Edits to a nanobody directed against a DUF1811 family protein

The starting design was a nanobody that sat against helices and adjoining loops of its target, a DUF1811 family protein, using all three complementarity-determining regions (CDRs).

Target sequence: MERRFSEMTPYELTQKIGEFTDKARKAEQMGMINELAVYERKIDMAKAYLMDPESFRPGQIYYVDDRAFKIDHMKGTFAWGTFENSEERHAYPISLLKKEKQ

Starting nanobody: QVQLVESGGGLVQAGDSLRLSCAASGRTLSNVVMGWFRQAPGKERERVASILWSRGVTDYADSVKGRFTISRDNAKRTLYLQMNTLKPEDTAVYYCAAMDDLVWSYWGQGTQVTVSS

The predicted pose of the binder on its target:
């Protein structure tokens, strides 16, 4: 049974991220678009467990792919919110949120 | 910019204990992983212990399991390494490090620990 990221040590998390990164690179080289997306999502989720969810505040503006994203609430390592000029709710792992536009 | 300053090293006898401290200052990092590394003369730097301090999850090198304990006082931004039952092979310069973007980006200057037999 595969262990949950929440149960992994810092060492285990960084090893897993390296493993997923290698698999993503191989999937990209083989043109396996769906497989690439799976490993990219795993990387994003694992990275969030190396971050502090408490450092992300509801009501504050962050950036996802340079689009303004306002957090409504936090659930674990995920931030729930809406993009500027949209009522559609989205959830992103906090590893995808930037504090400044790039 | 993050500064890490170690203290608490010294000369002790085998079997003794020491407690190392690492005070962090400057910008707060989004990553919550800190660790202790050590380097003996002529050897490569090695990981001793690390902590994901927001959840208190730790890991240790096999050579120190059961003898060393990593901890952090989050309010003081201070990392600790309690070293018990010290052995001559623990002799090294001990470095505090903080992770940023999956890389150990910030390092202290190190504190010497010498264990005589």
């Amino acid at each position: 049974m595969e262990r949950r990221f929440s149960e992994m040590t810092p060492y285990e998390l960084t090893q897993k991220i390296g493993e997923f990164t290698d698999k993503a690179r191989k999937a990209e080289q083989m043109g396996m678009i769906n497989e690439l997306a799976v490993y990219e999502r795993k990387i994003d989720m694992a990275k969030a467990y190396l971050m502090d969810p408490e450092s992300f505040r509801p009501g504050q503006i962050y950036y996802v792919d340079d689009r303004a994203f306002k957090i409504d609430h936090m659930k674990g390592t995920f931030a729930w919110g809406t993009f500027e000029n949209s009522e559609e709710r989205h959830a992103y792992p906090i590893s995808l949120l930037k504090k400044e536009k790039q | 910019q993050v500064q890490l300053v170690e203290s608490g090293g010294g000369l002790v006898q085998a079997g003794d204990s020491l407690r190392l401290s690492c005070a962090a200052s400057g910008r707060t990092l989004s990553n919550v992983v800190m660790g202790w590394f050590r380097q003996a003369p002529g050897k490569e730097r090695e990981r001793v212990a690390s902590i994901l301090w927001s959840r208190g999850v730790t890991d240790y090198a096999d050579s120190v399991k059961g003898r060393f304990t990593i901890s952090r006082d989050n309010a003081k931004r201070t990392l600790y390494l309690q070293m018990n039952t010290l052995k001559p092979e623990d002799t090294a310069v001990y470095y505090c490090a903080a992770m940023d973007d999956l890389v150990w980006s910030y390092w202290g200057q190190g504190t010497q620990v010498t264990v005589s037999s």

With each chain numbered sequentially, binder residues Ser30 to Val33 in CDR1 lay along target Leu50, Met51 and Asp52, hydrogen-bonding to that stretch of backbone. CDR2 covered target Thr9, Pro10 and Tyr11 and reached Tyr49 and Leu50, while CDR3 met target Thr14, Ile17 and Lys47. All structures and changes in binding were computed, and none was checked by experiment. Each variant was made by editing the baseline, the best binder so far, and was compared with it.

(1) Arg55Ile replaced a CDR2 arginine that hydrogen-bonded to the backbone of target Tyr49. The variant scored far below the baseline and could not be placed reliably on the target. An isoleucine side chain cannot donate that bond, so an anchor was probably lost.

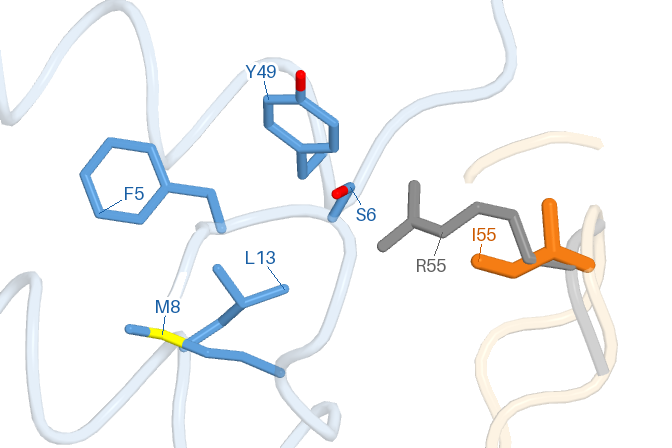
Arg55Ile overlaid on the baseline pose near target Ser6 and Tyr49, with the old side chain gray, the new one orange and target residues blue. Dashes in these pictures mark polar contacts in a single prediction; the text goes by what most predictions agree on, which may be fewer bonds.

(2) In CDR3, Leu102Asn altered a residue resting against target Ile17 and Lys47. The edit was predicted to be strongly beneficial and was carried forward. Asn102 kept only the Lys47 contact. A polar amide may suit the lysine's surroundings, but the contacts alone did not explain so large a gain.

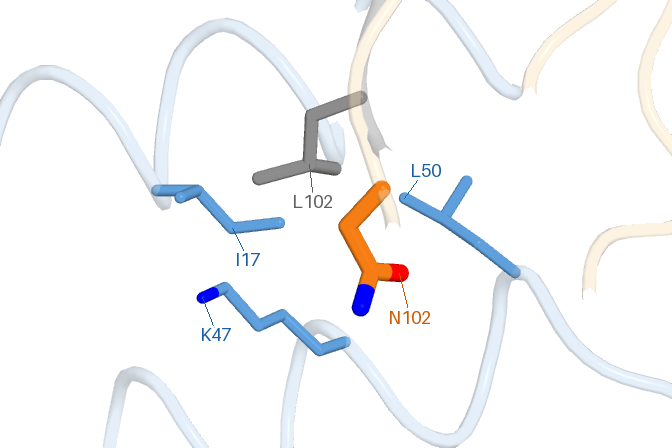
Leu102Asn beside target Ile17, Lys47 and Leu50.

(3) Ser50Tyr and Val57Lys changed CDR2 residues that touched target Pro10 and Thr9, respectively. The pair scored above the baseline and replaced it. Tyr50 spanned target Pro10 and Tyr11, Lys57 met target Glu7, and binder Asp59 gained contact with Pro10. Either aromatic packing or charge complementarity could have helped.

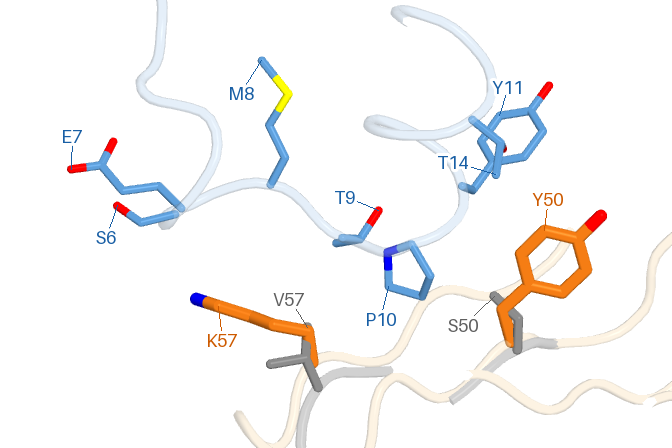
Ser50Tyr and Val57Lys with target Glu7, Thr9, Pro10 and Tyr11.

(4) Ser30Asp changed a residue that grazed target Met51 and Asp52, while Tyr50Ser removed the ring over target Pro10 and Tyr11. Together they were predicted to be strongly deleterious. No dependable pose emerged, although repulsion between the new carboxylate and target Asp52 was a plausible contributor.

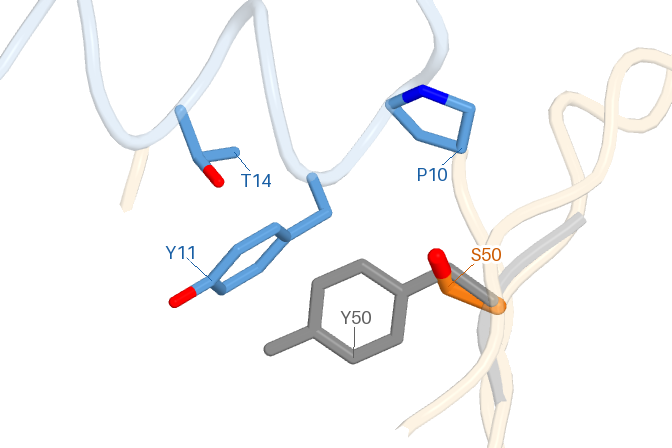
Tyr50Ser overlaid on the baseline pose near target Pro10, Tyr11 and Thr14.

(5) Ser30Tyr and Tyr50Ala revisited the same sites, beside target Asp52 and over target Pro10 and Tyr11. This variant also scored far below the baseline, and its placement was uncertain. Crowding at binder position 30 or lost packing at 50 may have been responsible.

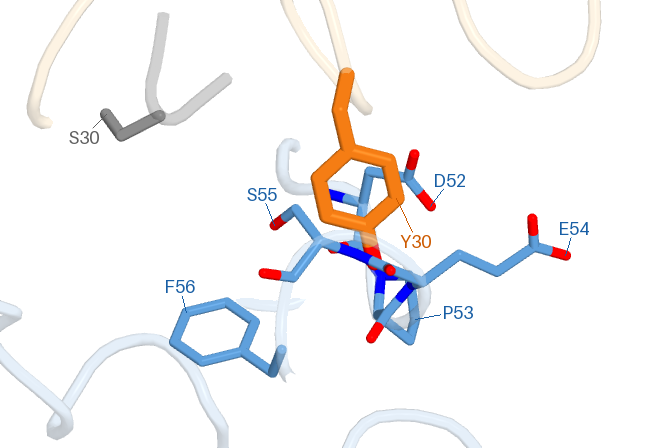
Ser30Tyr overlaid on the baseline pose near target Asp52 to Phe56.

(6) Tyr50Asp, Leu52His and Ser54Ile were combined in CDR2. The tyrosine had covered target Pro10 and Tyr11, the leucine had bridged target Pro10 and Leu50, and the serine had brushed target Met51. The result fell far below the baseline. His52 added hydrogen bonds to the backbone of target Tyr49 and Met51, and Ile54 met target Asp52, but Asp50 scarcely reached the target. Binder Asp59 lost its Pro10 contact and its bond to Tyr11, and lay near the like-charged target Glu12. The new bonds apparently could not offset these costs.

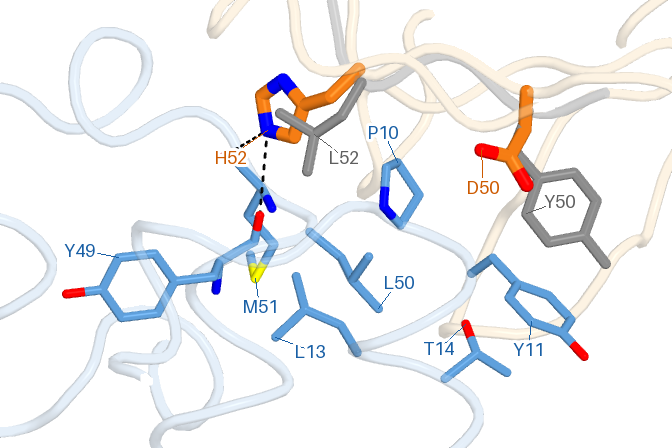
Leu52His and Tyr50Asp with target Pro10, Tyr11 and Tyr49 to Met51.

(7) Val32Phe, Leu52Asp and Asp59Gly altered, respectively, a backbone partner of target Leu50, the bridge between target Pro10 and Leu50, and a residue hydrogen-bonded to target Thr9 and Tyr11. The predicted effect was strongly deleterious, with no trustworthy pose. Added bulk, a charge on a nonpolar patch and lost bonds were all possible causes.

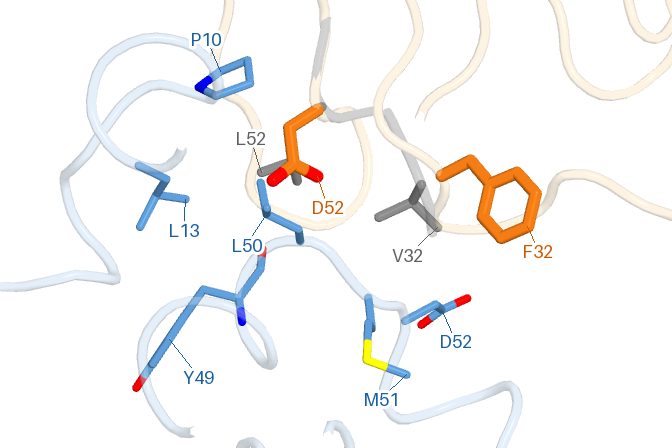
Val32Phe and Leu52Asp overlaid on the baseline pose near target Pro10, Leu50 and Met51.

(8) Val33Ile enlarged a CDR1 side chain lying against target Pro10 and Leu50. It scored far below the baseline, and the complex could not be modelled with confidence. Such sensitivity to one extra methylene group suggested a tight fit.

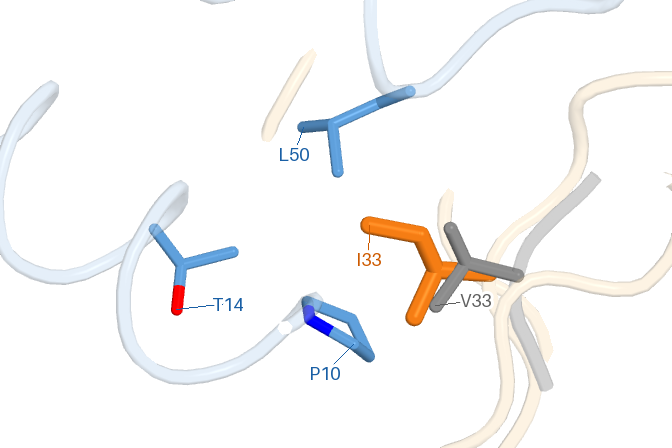
Val33Ile overlaid on the baseline pose near target Pro10, Thr14 and Leu50.

(9) Tyr50Ser removed the ring from target Pro10 and Tyr11, and Thr58Asn changed a residue skimming target Thr9 and Pro10. The pair was predicted to be roughly neutral and was not retained. Ser50 still touched Pro10, Asn58 grazed Thr9, and binder Lys57 gained contact with target Met8. The tyrosine thus seemed dispensable here, which cast suspicion on Ser30Asp in variant 4.

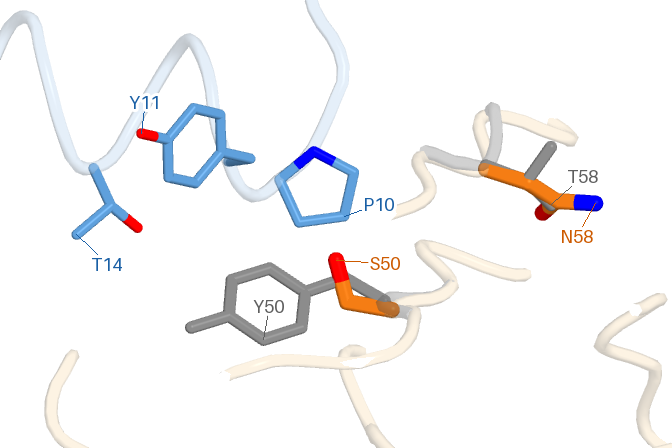
Tyr50Ser and Thr58Asn with target Pro10, Tyr11 and Thr14.

(10) Ser30Arg and Leu52Phe enlarged one residue at the edge of target Met51 and Asp52 and another seated on target Pro10 and Leu50. They were predicted to be strongly deleterious, and no clear binding mode was found. Either larger side chain may have been hard to accommodate.

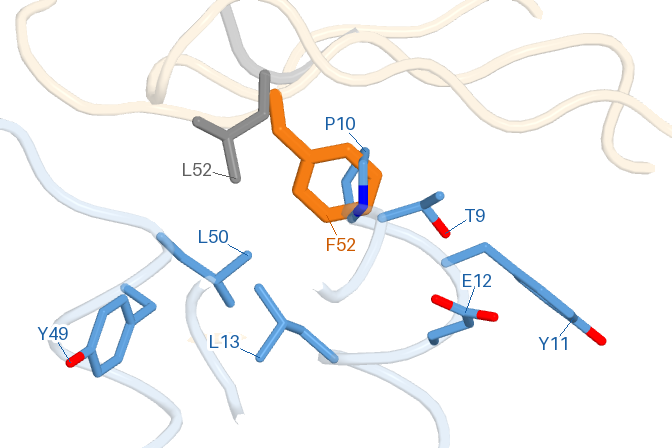
Leu52Phe overlaid on the baseline pose near target Pro10, Leu13 and Leu50.

(11) Tyr50Ser and Thr58Asn, along target Thr9 to Tyr11, were joined by Asn102Phe, at a residue touching target Lys47. Scoring above the baseline, this variant took its place. Ser50 and Asn58 sat as in variant 9, while Phe102 spread across target Lys47, Leu50 and Met51. Since the other two edits had been neutral together, the gain was attributable to the phenylalanine, probably through broader nonpolar packing.

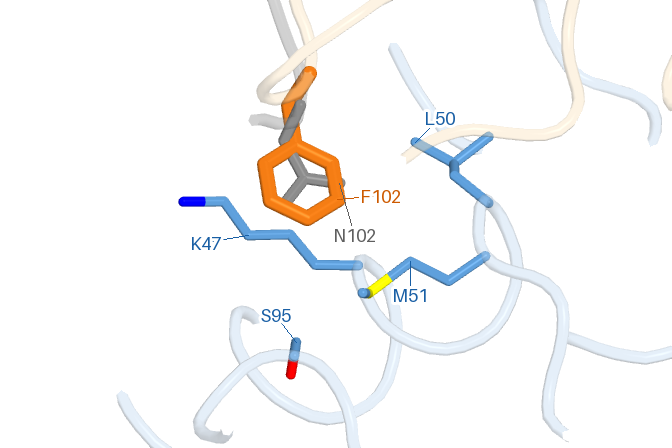
Asn102Phe beside target Lys47, Leu50 and Met51.

(12) Asn31Lys replaced a residue bonded to the backbone of target Leu50, while Ser50Leu and Ile51Met changed residues on and near target Pro10. The variant scored far below the baseline. Binder Lys31 and Met51 made no lasting contact, and the new leucine met target Tyr11 instead of Pro10. Binder Val32 and Asp59 lost their bonds to the target backbone, suggesting that both contact patches had loosened.

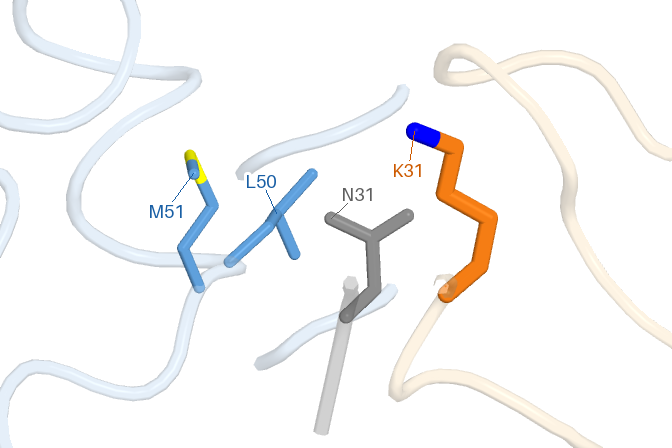
Asn31Lys with target Leu50 and Met51.

(13) Val33Phe, Ile51Leu and Leu52Tyr changed residues around target Pro10, of which the valine also touched target Leu50. The combination was predicted to be strongly deleterious and gave no reliable pose. Overcrowding seemed likely, since even isoleucine had been poorly tolerated at binder position 33.

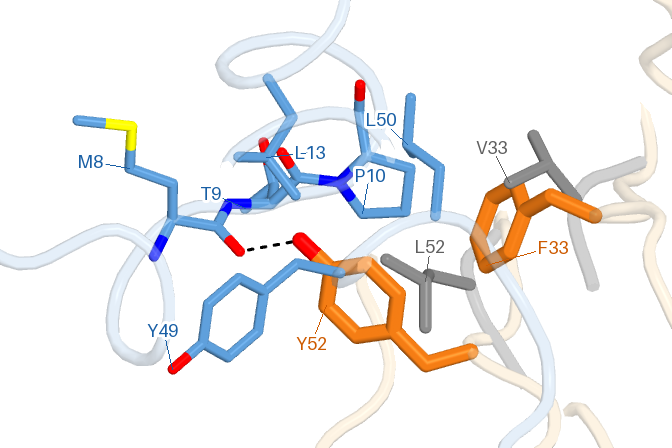
Leu52Tyr and Val33Phe with target Pro10, Leu13 and Leu50.

(14) Asn31Thr, Ser50Tyr and Ile51Tyr again altered the residue bonded to target Leu50 and the pair by target Pro10. This set scored above the baseline and was carried forward. Tyr50 covered target Pro10 and Tyr11, whereas Thr31 and Tyr51 made only glancing contact. Binder Ser54 gained a bond to the backbone of target Met51, and binder Met99 met target Thr14, although Lys57 left target Glu7 and Asp59 lost its bond to target Thr9. A small reseating may have helped, but no single edit could be credited.

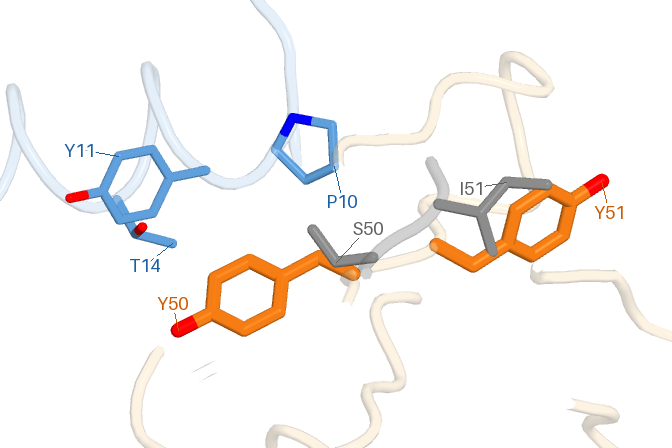
Ser50Tyr and Ile51Tyr with target Pro10, Tyr11 and Thr14.

(15) Val33Asn, Tyr51Asp and Ser54Leu replaced residues that, respectively, leaned on target Leu50, brushed target Pro10 and bonded to the backbone of target Met51. The variant scored far below the baseline, with its pose unresolved. Loss of nonpolar packing or of the serine hydroxyl may have contributed.

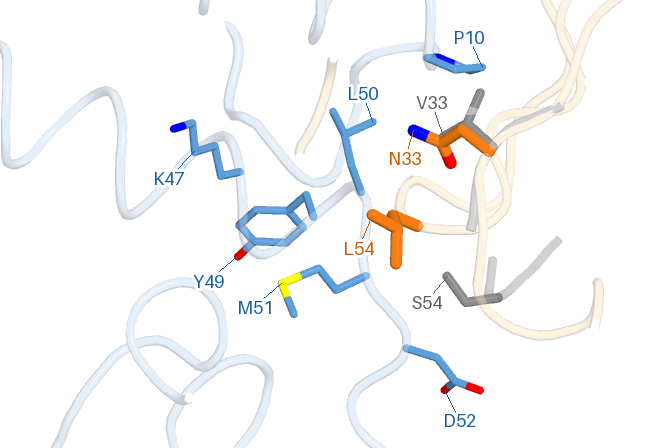
Ser54Leu and Val33Asn overlaid on the baseline pose near target Leu50, Met51 and Asp52.

(16) Thr31Val and Tyr51Arg altered light contacts with target Leu50 and Pro10, while Tyr50Trp enlarged the ring over target Pro10 and Tyr11. These edits were predicted to be deleterious and were not kept. Trp50 additionally reached target Thr14, and binder Arg55 and Lys57 gained bonds to the target backbone. However, Val31 made no stable contact, and target Leu50 lost its backbone bond with binder Val32 and its packing with Val33. Gains in CDR2 may have come at the expense of CDR1.

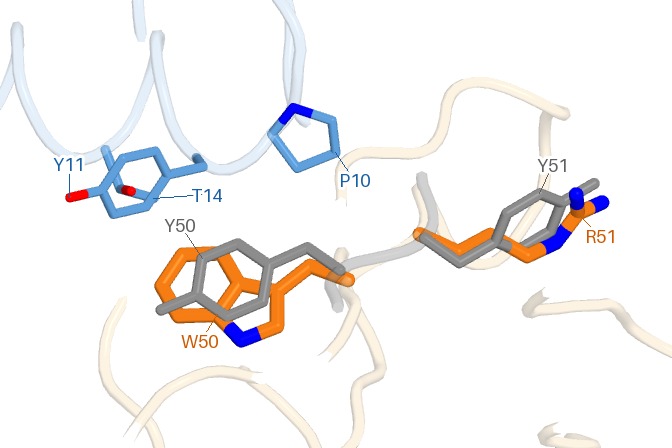
Tyr50Trp and Tyr51Arg with target Pro10, Tyr11 and Thr14.

Variant 14 was the best design, scoring far above the start with a confidently predicted interface. Its net edits were Asn31Thr, Ser50Tyr, Ile51Tyr, Val57Lys, Thr58Asn and Leu102Phe.

Final nanobody: QVQLVESGGGLVQAGDSLRLSCAASGRTLSTVVMGWFRQAPGKERERVAYYLWSRGKNDYADSVKGRFTISRDNAKRTLYLQMNTLKPEDTAVYYCAAMDDFVWSYWGQGTQVTVSS

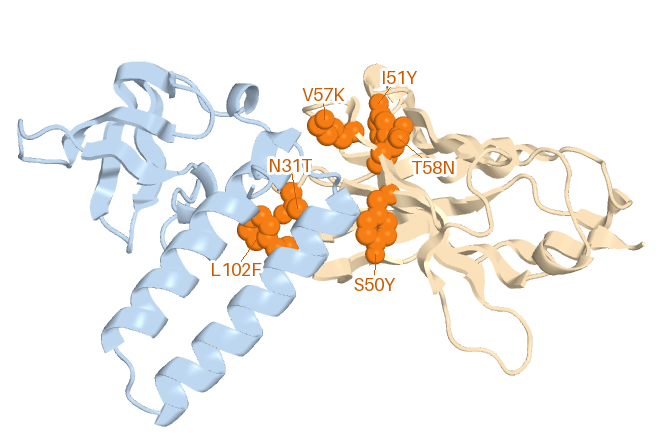
The final complex, with the target pale blue, the binder pale orange and side chains that differ from the start as orange spheres.

Overall, the predictions favored a binder that covered two target patches, Pro10 with Tyr11 and Leu50 with Met51, and hydrogen-bonded to the surrounding backbone. Aliphatic binder residues Val33 and Leu52 formed the center, and an aromatic ring at 102 extended the packing. Tyrosine suited binder position 50, although serine could also serve. Around these, the binder's Val32 backbone and polar Ser54, Arg55 and Asp59 supplied the hydrogen bonds, while its Arg47 and Met99 rested on target Tyr11 and Thr14. The clearest changes to avoid were enlarging Val33 and making Arg55 nonpolar. On the weaker evidence of combined edits, the predictions also disfavored bulk or charge at binder position 30, aromatic or polar replacements of Leu52, and changes that broke the bonds from Val32 and Asp59 to the target backbone.